Our starting design was a 63-residue minibinder against a GPW/gp25 family protein from Enterobacteriaceae.

The target: MNGTNIRTGRRLAGVSHLRQSVEDILTTPVGTRVLRRDYGSQLPALVDNPQDEQTRMNILRETAGALARHEPRLLLIKVTVRYDGPGAFTLILEGKEKRTGQSLIQEVTVYGRNRQY

The starting binder: DDDEFEFDIRELLRMIREALRNGEFKRAKFYFEIFFVAGNDEEDLEKLMRLLEEFLREMRRRQ

This is the structural model for those sequences.
């Protein structure tokens, strides 16, 4: 278990696959995938909006919507938005994989689309 | 912290009821939007409808 790749670690890595999907959906700007143009979220576009109550509401609404559209294996339970300064926000997510009930707690930091070099 | 705006799906119906009773309709509208975006089943929808009926009944009794 505590080392390199073992069978028990692979079962725990099932949630790791879900975590990667969640992060990918939330950080991928909508319209950037050629074959899946609806894939992703509008969250990168919200990074440069004012950090006010209306933007927090929009962030939370889009987070729930994007995951419901693109990750049906996830039961999303709780989302909190944290601003740590301009140019990004962090989502603190609590959820479960629907089939197994395995818990997921995850932080996802979203940067604006124009922040990429 | 106290300034963070968040949601918790386990508490969503309670949060809607409280927002409606306190006249916080912008907040109630937000929770309704989360409720419908989150992909609820028929049982959750029935619970929401009962909550709304109870609220409207209470408003009528206050008249």
């Amino acid at each position: 278990m505590n080392g390199t790749n073992i069978r028990t670690g692979r079962r725990l890595a099932g949630v790791s696959h879900l975590r990667q999907s969640v992060e990918d959906i939330l950080t991928t700007p909508v319209g950037t995938r050629v074959l899946r143009r609806d894939y992703g979220s509008q969250l990168p576009a919200l990074v440069d909006n004012p950090q006010d109550e209306q933007t927090r509401m929009n962030i939370l609404r889009e987070t729930a919507g994007a995951l419901a559209r693109h990750e049906p294996r996830l039961l999303l339970i709780k989302v909190t938005v944290r601003y740590d300064g301009p140019g990004a926000f962090t989502l603190i997510l609590e959820g479960k994989e629907k089939r197994t009930g395995q818990s997921l707690i995850q932080e996802v930091t979203v940067y604006g689309r124009n922040r990429q070099y | 912290d106290d300034d963070e705006f968040e949601f918790d799906i386990r508490e969503l119906l309670r949060m809607i009821r409280e927002a409606l009773r306190n006249g916080e309709f912008k907040r109630a509208k937000f929770y309704f939007e989360i409720f419908f975006v989150a992909g609820n089943d028929e049982e959750d929808l029935e619970k929401l409808m009962r909550l709304l009926e109870e609220f409207l009944r209470e408003m009528r009794r206050r008249q």

All the structures and binding effects I describe came from computational prediction, and none from laboratory measurement.

Picture the binder's first strand lying alongside a target strand, with binder F7 and I9 making backbone hydrogen bonds to target V79 and I77. Binder E6 and R10 formed salt bridges with target K78 and E94. Next door, a target helix offered M57, L60, R61 and A64 to the binder's F5, F7 and second helix. Each variant was made from the best design so far, which I call the parent.

## F5L

Computationally, the binder carrying F5L bound better than its parent. Leucine touched the same target residues from the first strand as phenylalanine had, R56, M57 and L60, so the contacts alone did not explain the gain. F5L was kept.

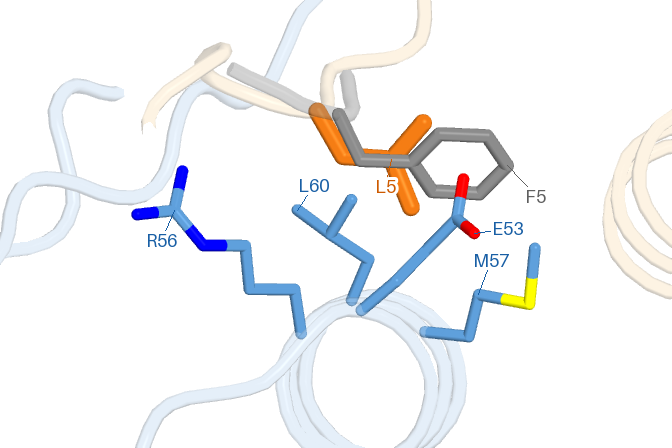
F5L beside target E53, R56, M57 and L60, with the old side chain gray, the new one orange and target residues blue. The close-ups each come from a single predicted structure, whose polar contacts are dashed; the text counts only contacts that most of the models share.

## R27K

With R27K, the binder was expected to bind less avidly than the parent. The second-helix arginine had formed a salt bridge with target E53. Lysine kept the charge, yet the variant could not be placed reliably, suggesting that positive charge alone was insufficient here.

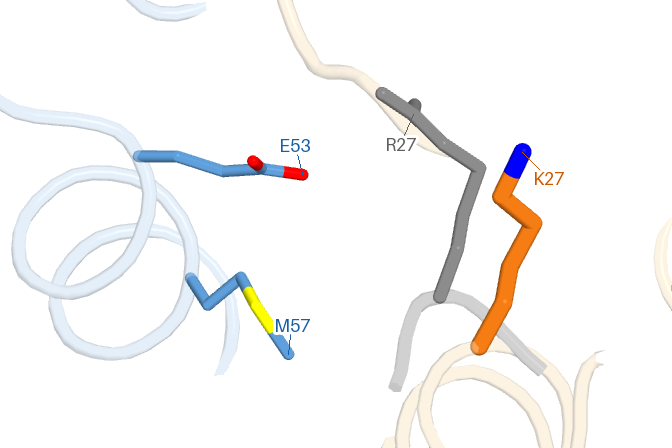
R27K with target E53 and M57.

## D8V and E33P

Once D8V and E33P were introduced, the modelled interaction weakened sharply. Binder D8 had rested against target K78, and binder E33 had paired with target R61. No dependable arrangement emerged. Proline removed a charge and may have distorted the second helix, though valine could share the blame.

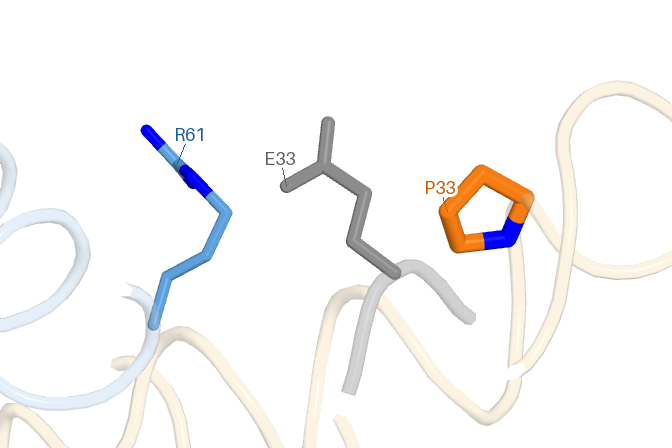
E33P near target R61, overlaid on the parent's pose.

## F7V and E33Y

Where F7V and E33Y were made, predicted affinity fell steeply, and the binder's position became uncertain. Its F7 had reached target L60, A64 and V79, a patch valine may be too short to cover. Tyrosine, meanwhile, could not replace the salt bridge to target R61.

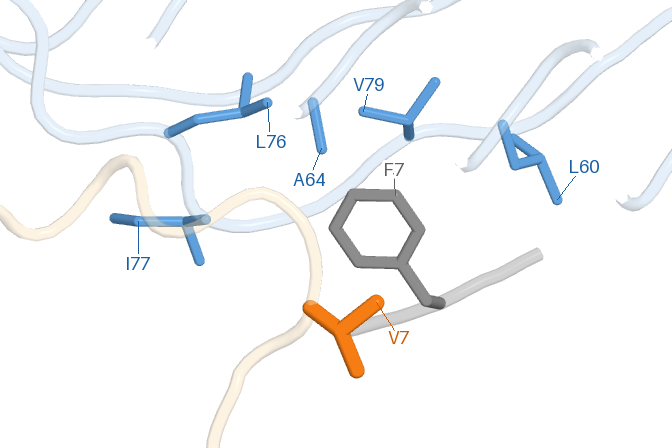
F7V on the parent's pose, among target L60, A64, L76, I77 and V79.

## D8Y and R10I

In the calculations, the binder carrying D8Y and R10I bound far less well than the parent, with no clear placement. In the loop after the strand, binder R10 had lain against target I77 and paired with E94. Removing that charge, or the one beside target K78, may have been costly.

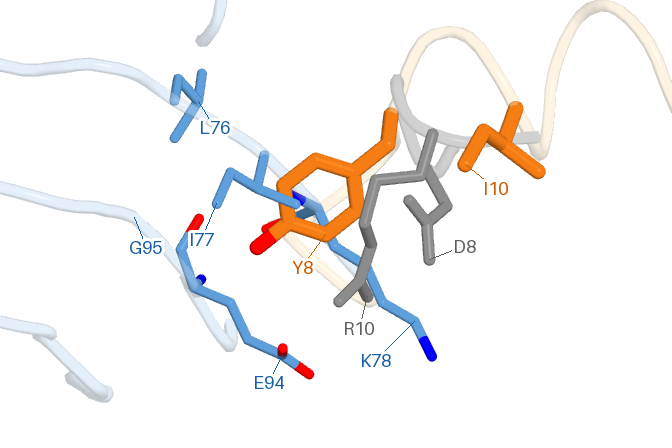
D8Y and R10I on the parent's pose, near target I77, K78 and E94.

## D3N and E24R

The binder with D3N and E24R was predicted to bind far more avidly. Binder D3 had made a backbone hydrogen bond to target R56; N3 instead settled against target Y83, bonding backbone to backbone and perhaps extending the strand pairing. Binder loop position 24 made no lasting contact either way, but neither substitution was tested alone. Both were carried forward.

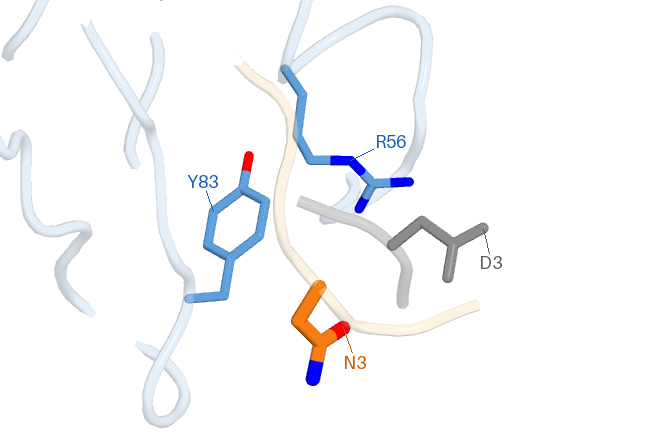
D3N with target R56 and Y83, the old binder overlaid on the new pose.

## N40D

Once N40D was introduced, the computed interaction stayed about as strong. Neither side chain at this loop position steadily engaged the target, although elsewhere binder R10 lost its salt bridge to target E94. The parent stayed.

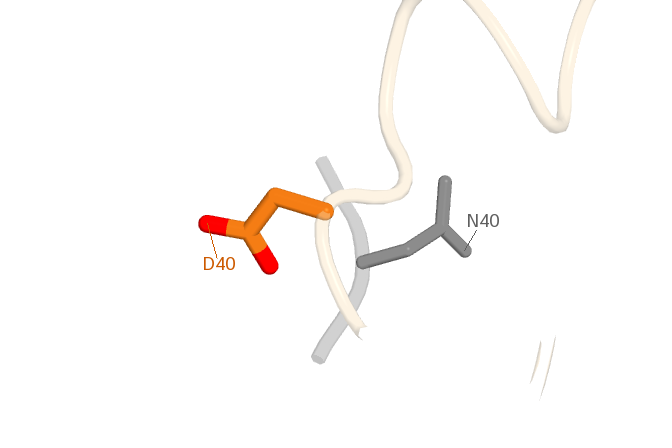
N40D, with no target residue near enough to draw.

## F30G

With F30G, expected affinity dropped a long way. The phenylalanine had reached from the second helix onto target M57 and L60, and without it no convincing complex emerged. Glycine probably left that hydrophobic patch uncovered and may also have loosened the helix.

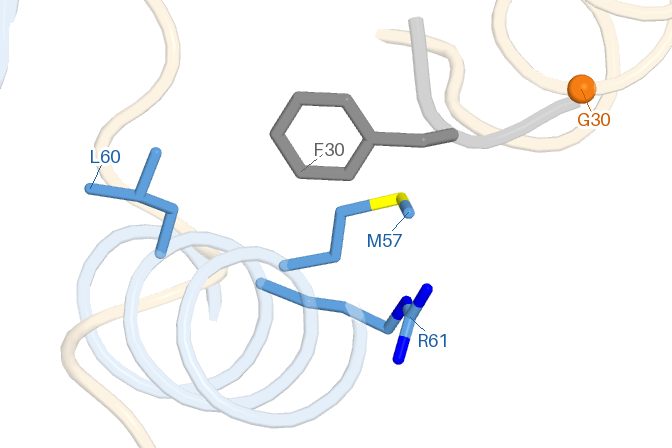
F30G on the parent's pose, facing target M57, L60 and R61.

## L5I

Computationally, the binder carrying L5I compared very unfavorably with the parent. Isoleucine still touched target R56 and L60, but lost leucine's contact with M57 and its backbone hydrogen bond to V81. These side chains are isomers, so shape apparently mattered: isoleucine branches closer to the backbone.

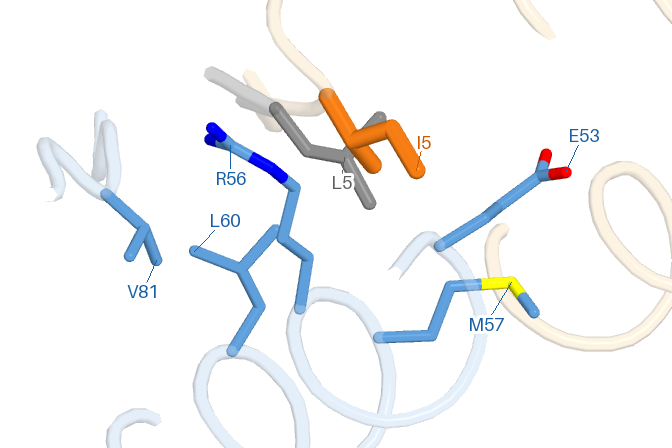
L5I among target E53, R56, M57, L60 and V81.

## L5R and R10H

The variant with L5R and R10H was expected to bind much less avidly, and its placement was unresolved. Arginine brought charge to where leucine had met target M57 and L60, while histidine, shorter and mostly neutral, probably paired poorly with target E94.

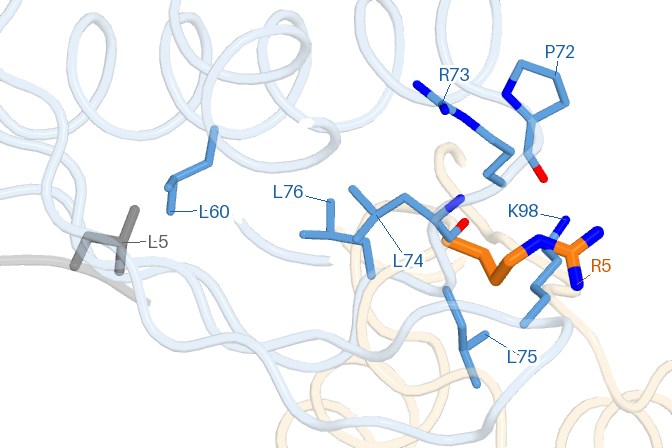
L5R on the parent's pose, with target residues including L60, L75 and L76.

## E6S and R10N

Once E6S and R10N went in, the predicted interaction weakened greatly, leaving no trustworthy pose. Binder E6 had paired with target K78 and hydrogen-bonded to T80. With binder R10 also replaced, two salt-bridge partners became short, neutral residues, and either loss could have mattered.

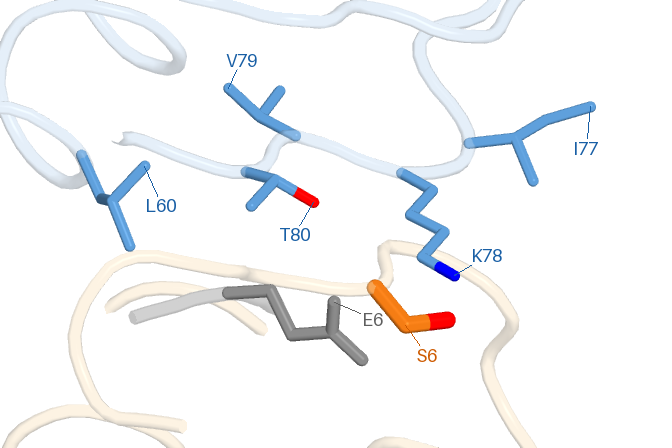
E6S on the parent's pose, near target K78, V79 and T80.

## R10F

Where R10F was made alone, modelled affinity plunged, and the binder found no definite seat. Phenylalanine might have covered target I77 but could not pair with E94. Remember, though, that the N40D variant lost that bridge at little cost, so arginine's flexible shape may have counted too.

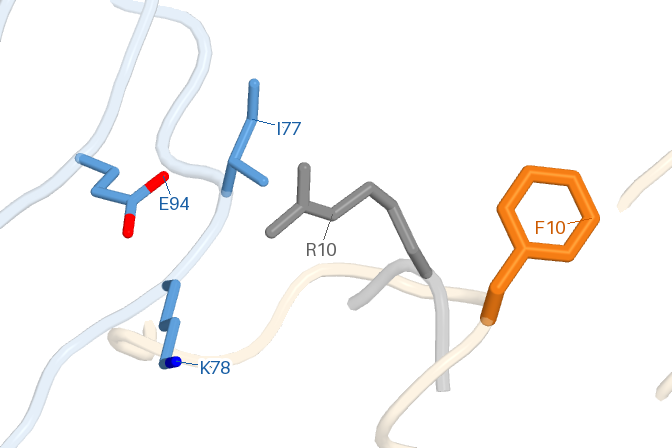
R10F on the parent's pose, beside target I77, K78 and E94.

## K26E and E33K

The binder carrying K26E and E33K bound far worse in the prediction, with no reliable geometry. Both substitutions reversed charges on the second helix, where K26 had touched target M57 and E33 had paired with target R61. Repulsion from that arginine was one plausible cause.

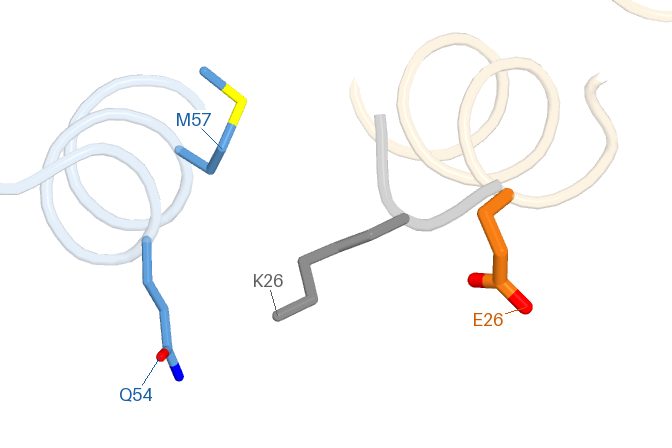
K26E with target Q54 and M57.

## E4R

The binder with E4R was predicted to bind about as avidly as the parent, which was retained. Glutamate had touched target T80 and R82; arginine still leaned on R82 despite their like charges. Binder K26 also let go of target M57. Position 4 seemed fairly tolerant.

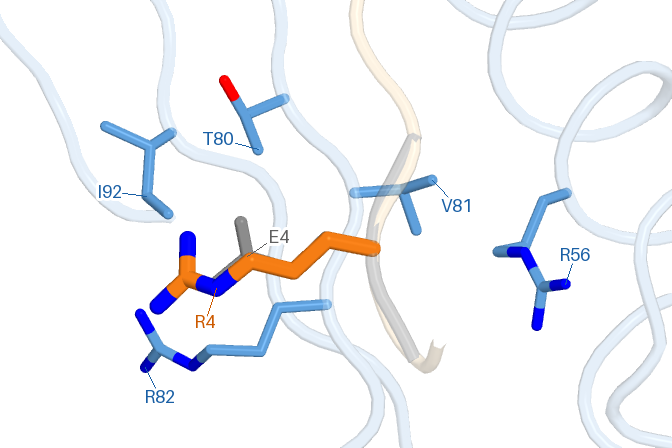
E4R near target T80, V81 and R82.

## I9W and I34S

Once I9W and I34S were introduced, the computed interaction became much weaker and its geometry doubtful. Binder I9 had held target I77 through backbone bonding and packing, whereas binder I34 only grazed target L60, R61 and A64. Tryptophan may have crowded the strand pairing, or serine destabilized the binder's helix.

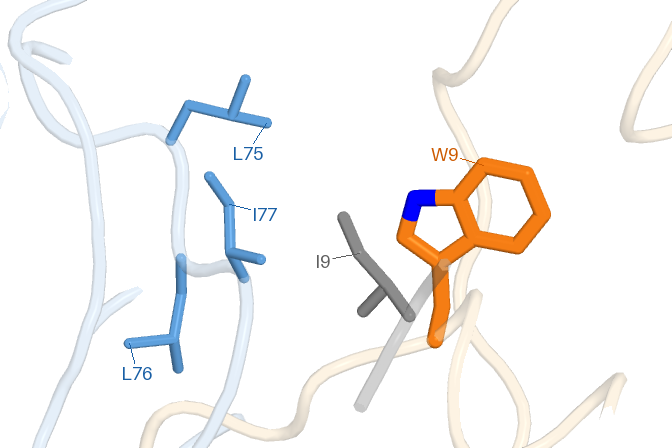
I9W on the parent's pose, alongside target L75, L76 and I77.

## N3H and D8L

With N3H and D8L, predicted affinity sank far below the parent's. Binder N3 had engaged target Y83, and binder D8 target K78. Either contact might have been disturbed, but without a credible pose the cause stayed open.

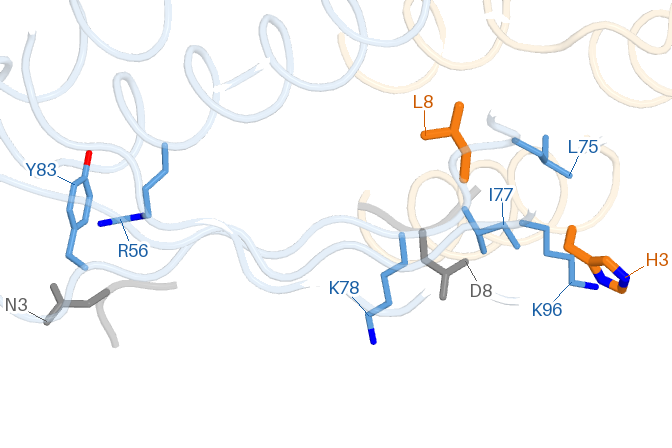
N3H and D8L on the parent's pose, with target residues including R56, K78 and Y83.

## D8H and R27L

Computationally, the binder carrying D8H and R27L bound much more poorly and could not be positioned with confidence. It gave up both the negative charge beside target K78 and the arginine that paired with target E53; this variant alone could not separate their effects.

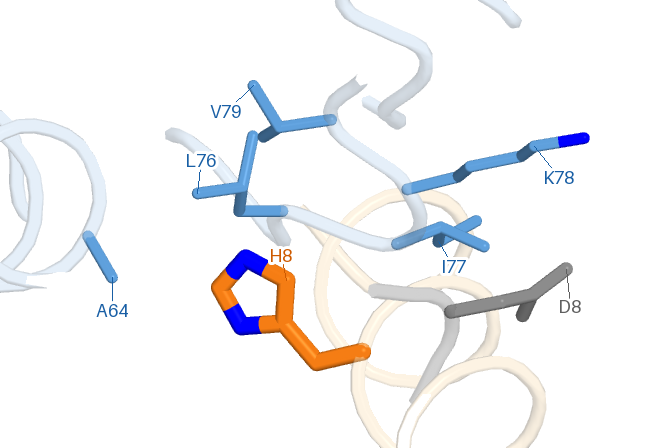
D8H on the parent's pose, near target I77, K78 and V79.

## R27L and V37I

The binder with R27L and V37I was expected to bind more avidly than the parent, and both were kept. Binder L27 traded the salt bridge with target E53 for hydrophobic contact with M57, which binder K26 no longer touched. Binder I37 met target A64, as valine had. Neither earned sole credit, but leucine's acceptance here cast suspicion on D8H in the previous variant.

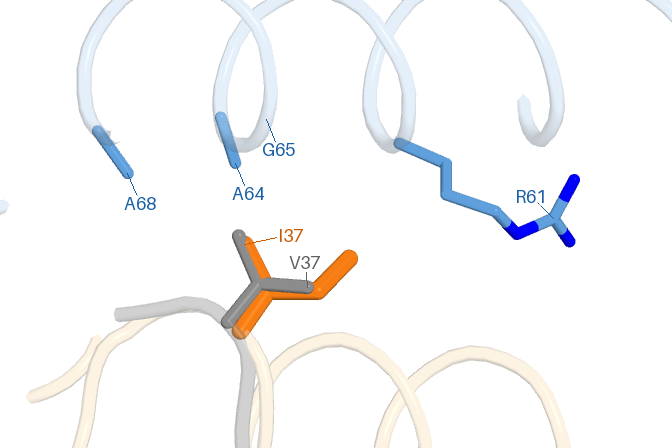
V37I facing target R61, A64, G65 and A68.

## The resulting design

That variant was the best overall, carrying D3N, F5L, E24R, R27L and V37I. It was predicted to bind far better than the start, through a confidently modelled interface.

Its sequence: DDNELEFDIRELLRMIREALRNGRFKLAKFYFEIFFIAGNDEEDLEKLMRLLEEFLREMRRRQ

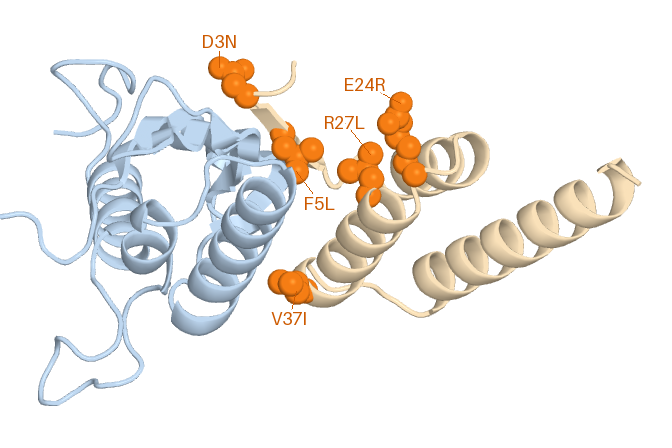
The whole final complex, with the target pale blue, the binder pale orange and side chains differing from the start as orange spheres.

So what does this target want? The predictions favored a binder strand paired with the target's, through backbone bonds from binder positions 3, 5, 7 and 9 to target Y83, V81, V79 and I77. Asparagine at 3 and isoleucine at 9 flanked that strand. They also favored hydrophobic cover for target M57, L60 and A64: binder leucines at 5 and 27, phenylalanines at 7 and 30, and isoleucine at 37. Around these sat complementary charges, with binder E6 and D8 by target K78, binder R10 by target E94, and binder E33 by target R61.

The clearest things to avoid in the binder, each predicted to hurt on its own, were isoleucine at 5, phenylalanine at 10, lysine at 27 and glycine at 30. Every variant replacing binder D8 or E33 also fared far worse, always alongside another substitution, so keeping those acids looked prudent.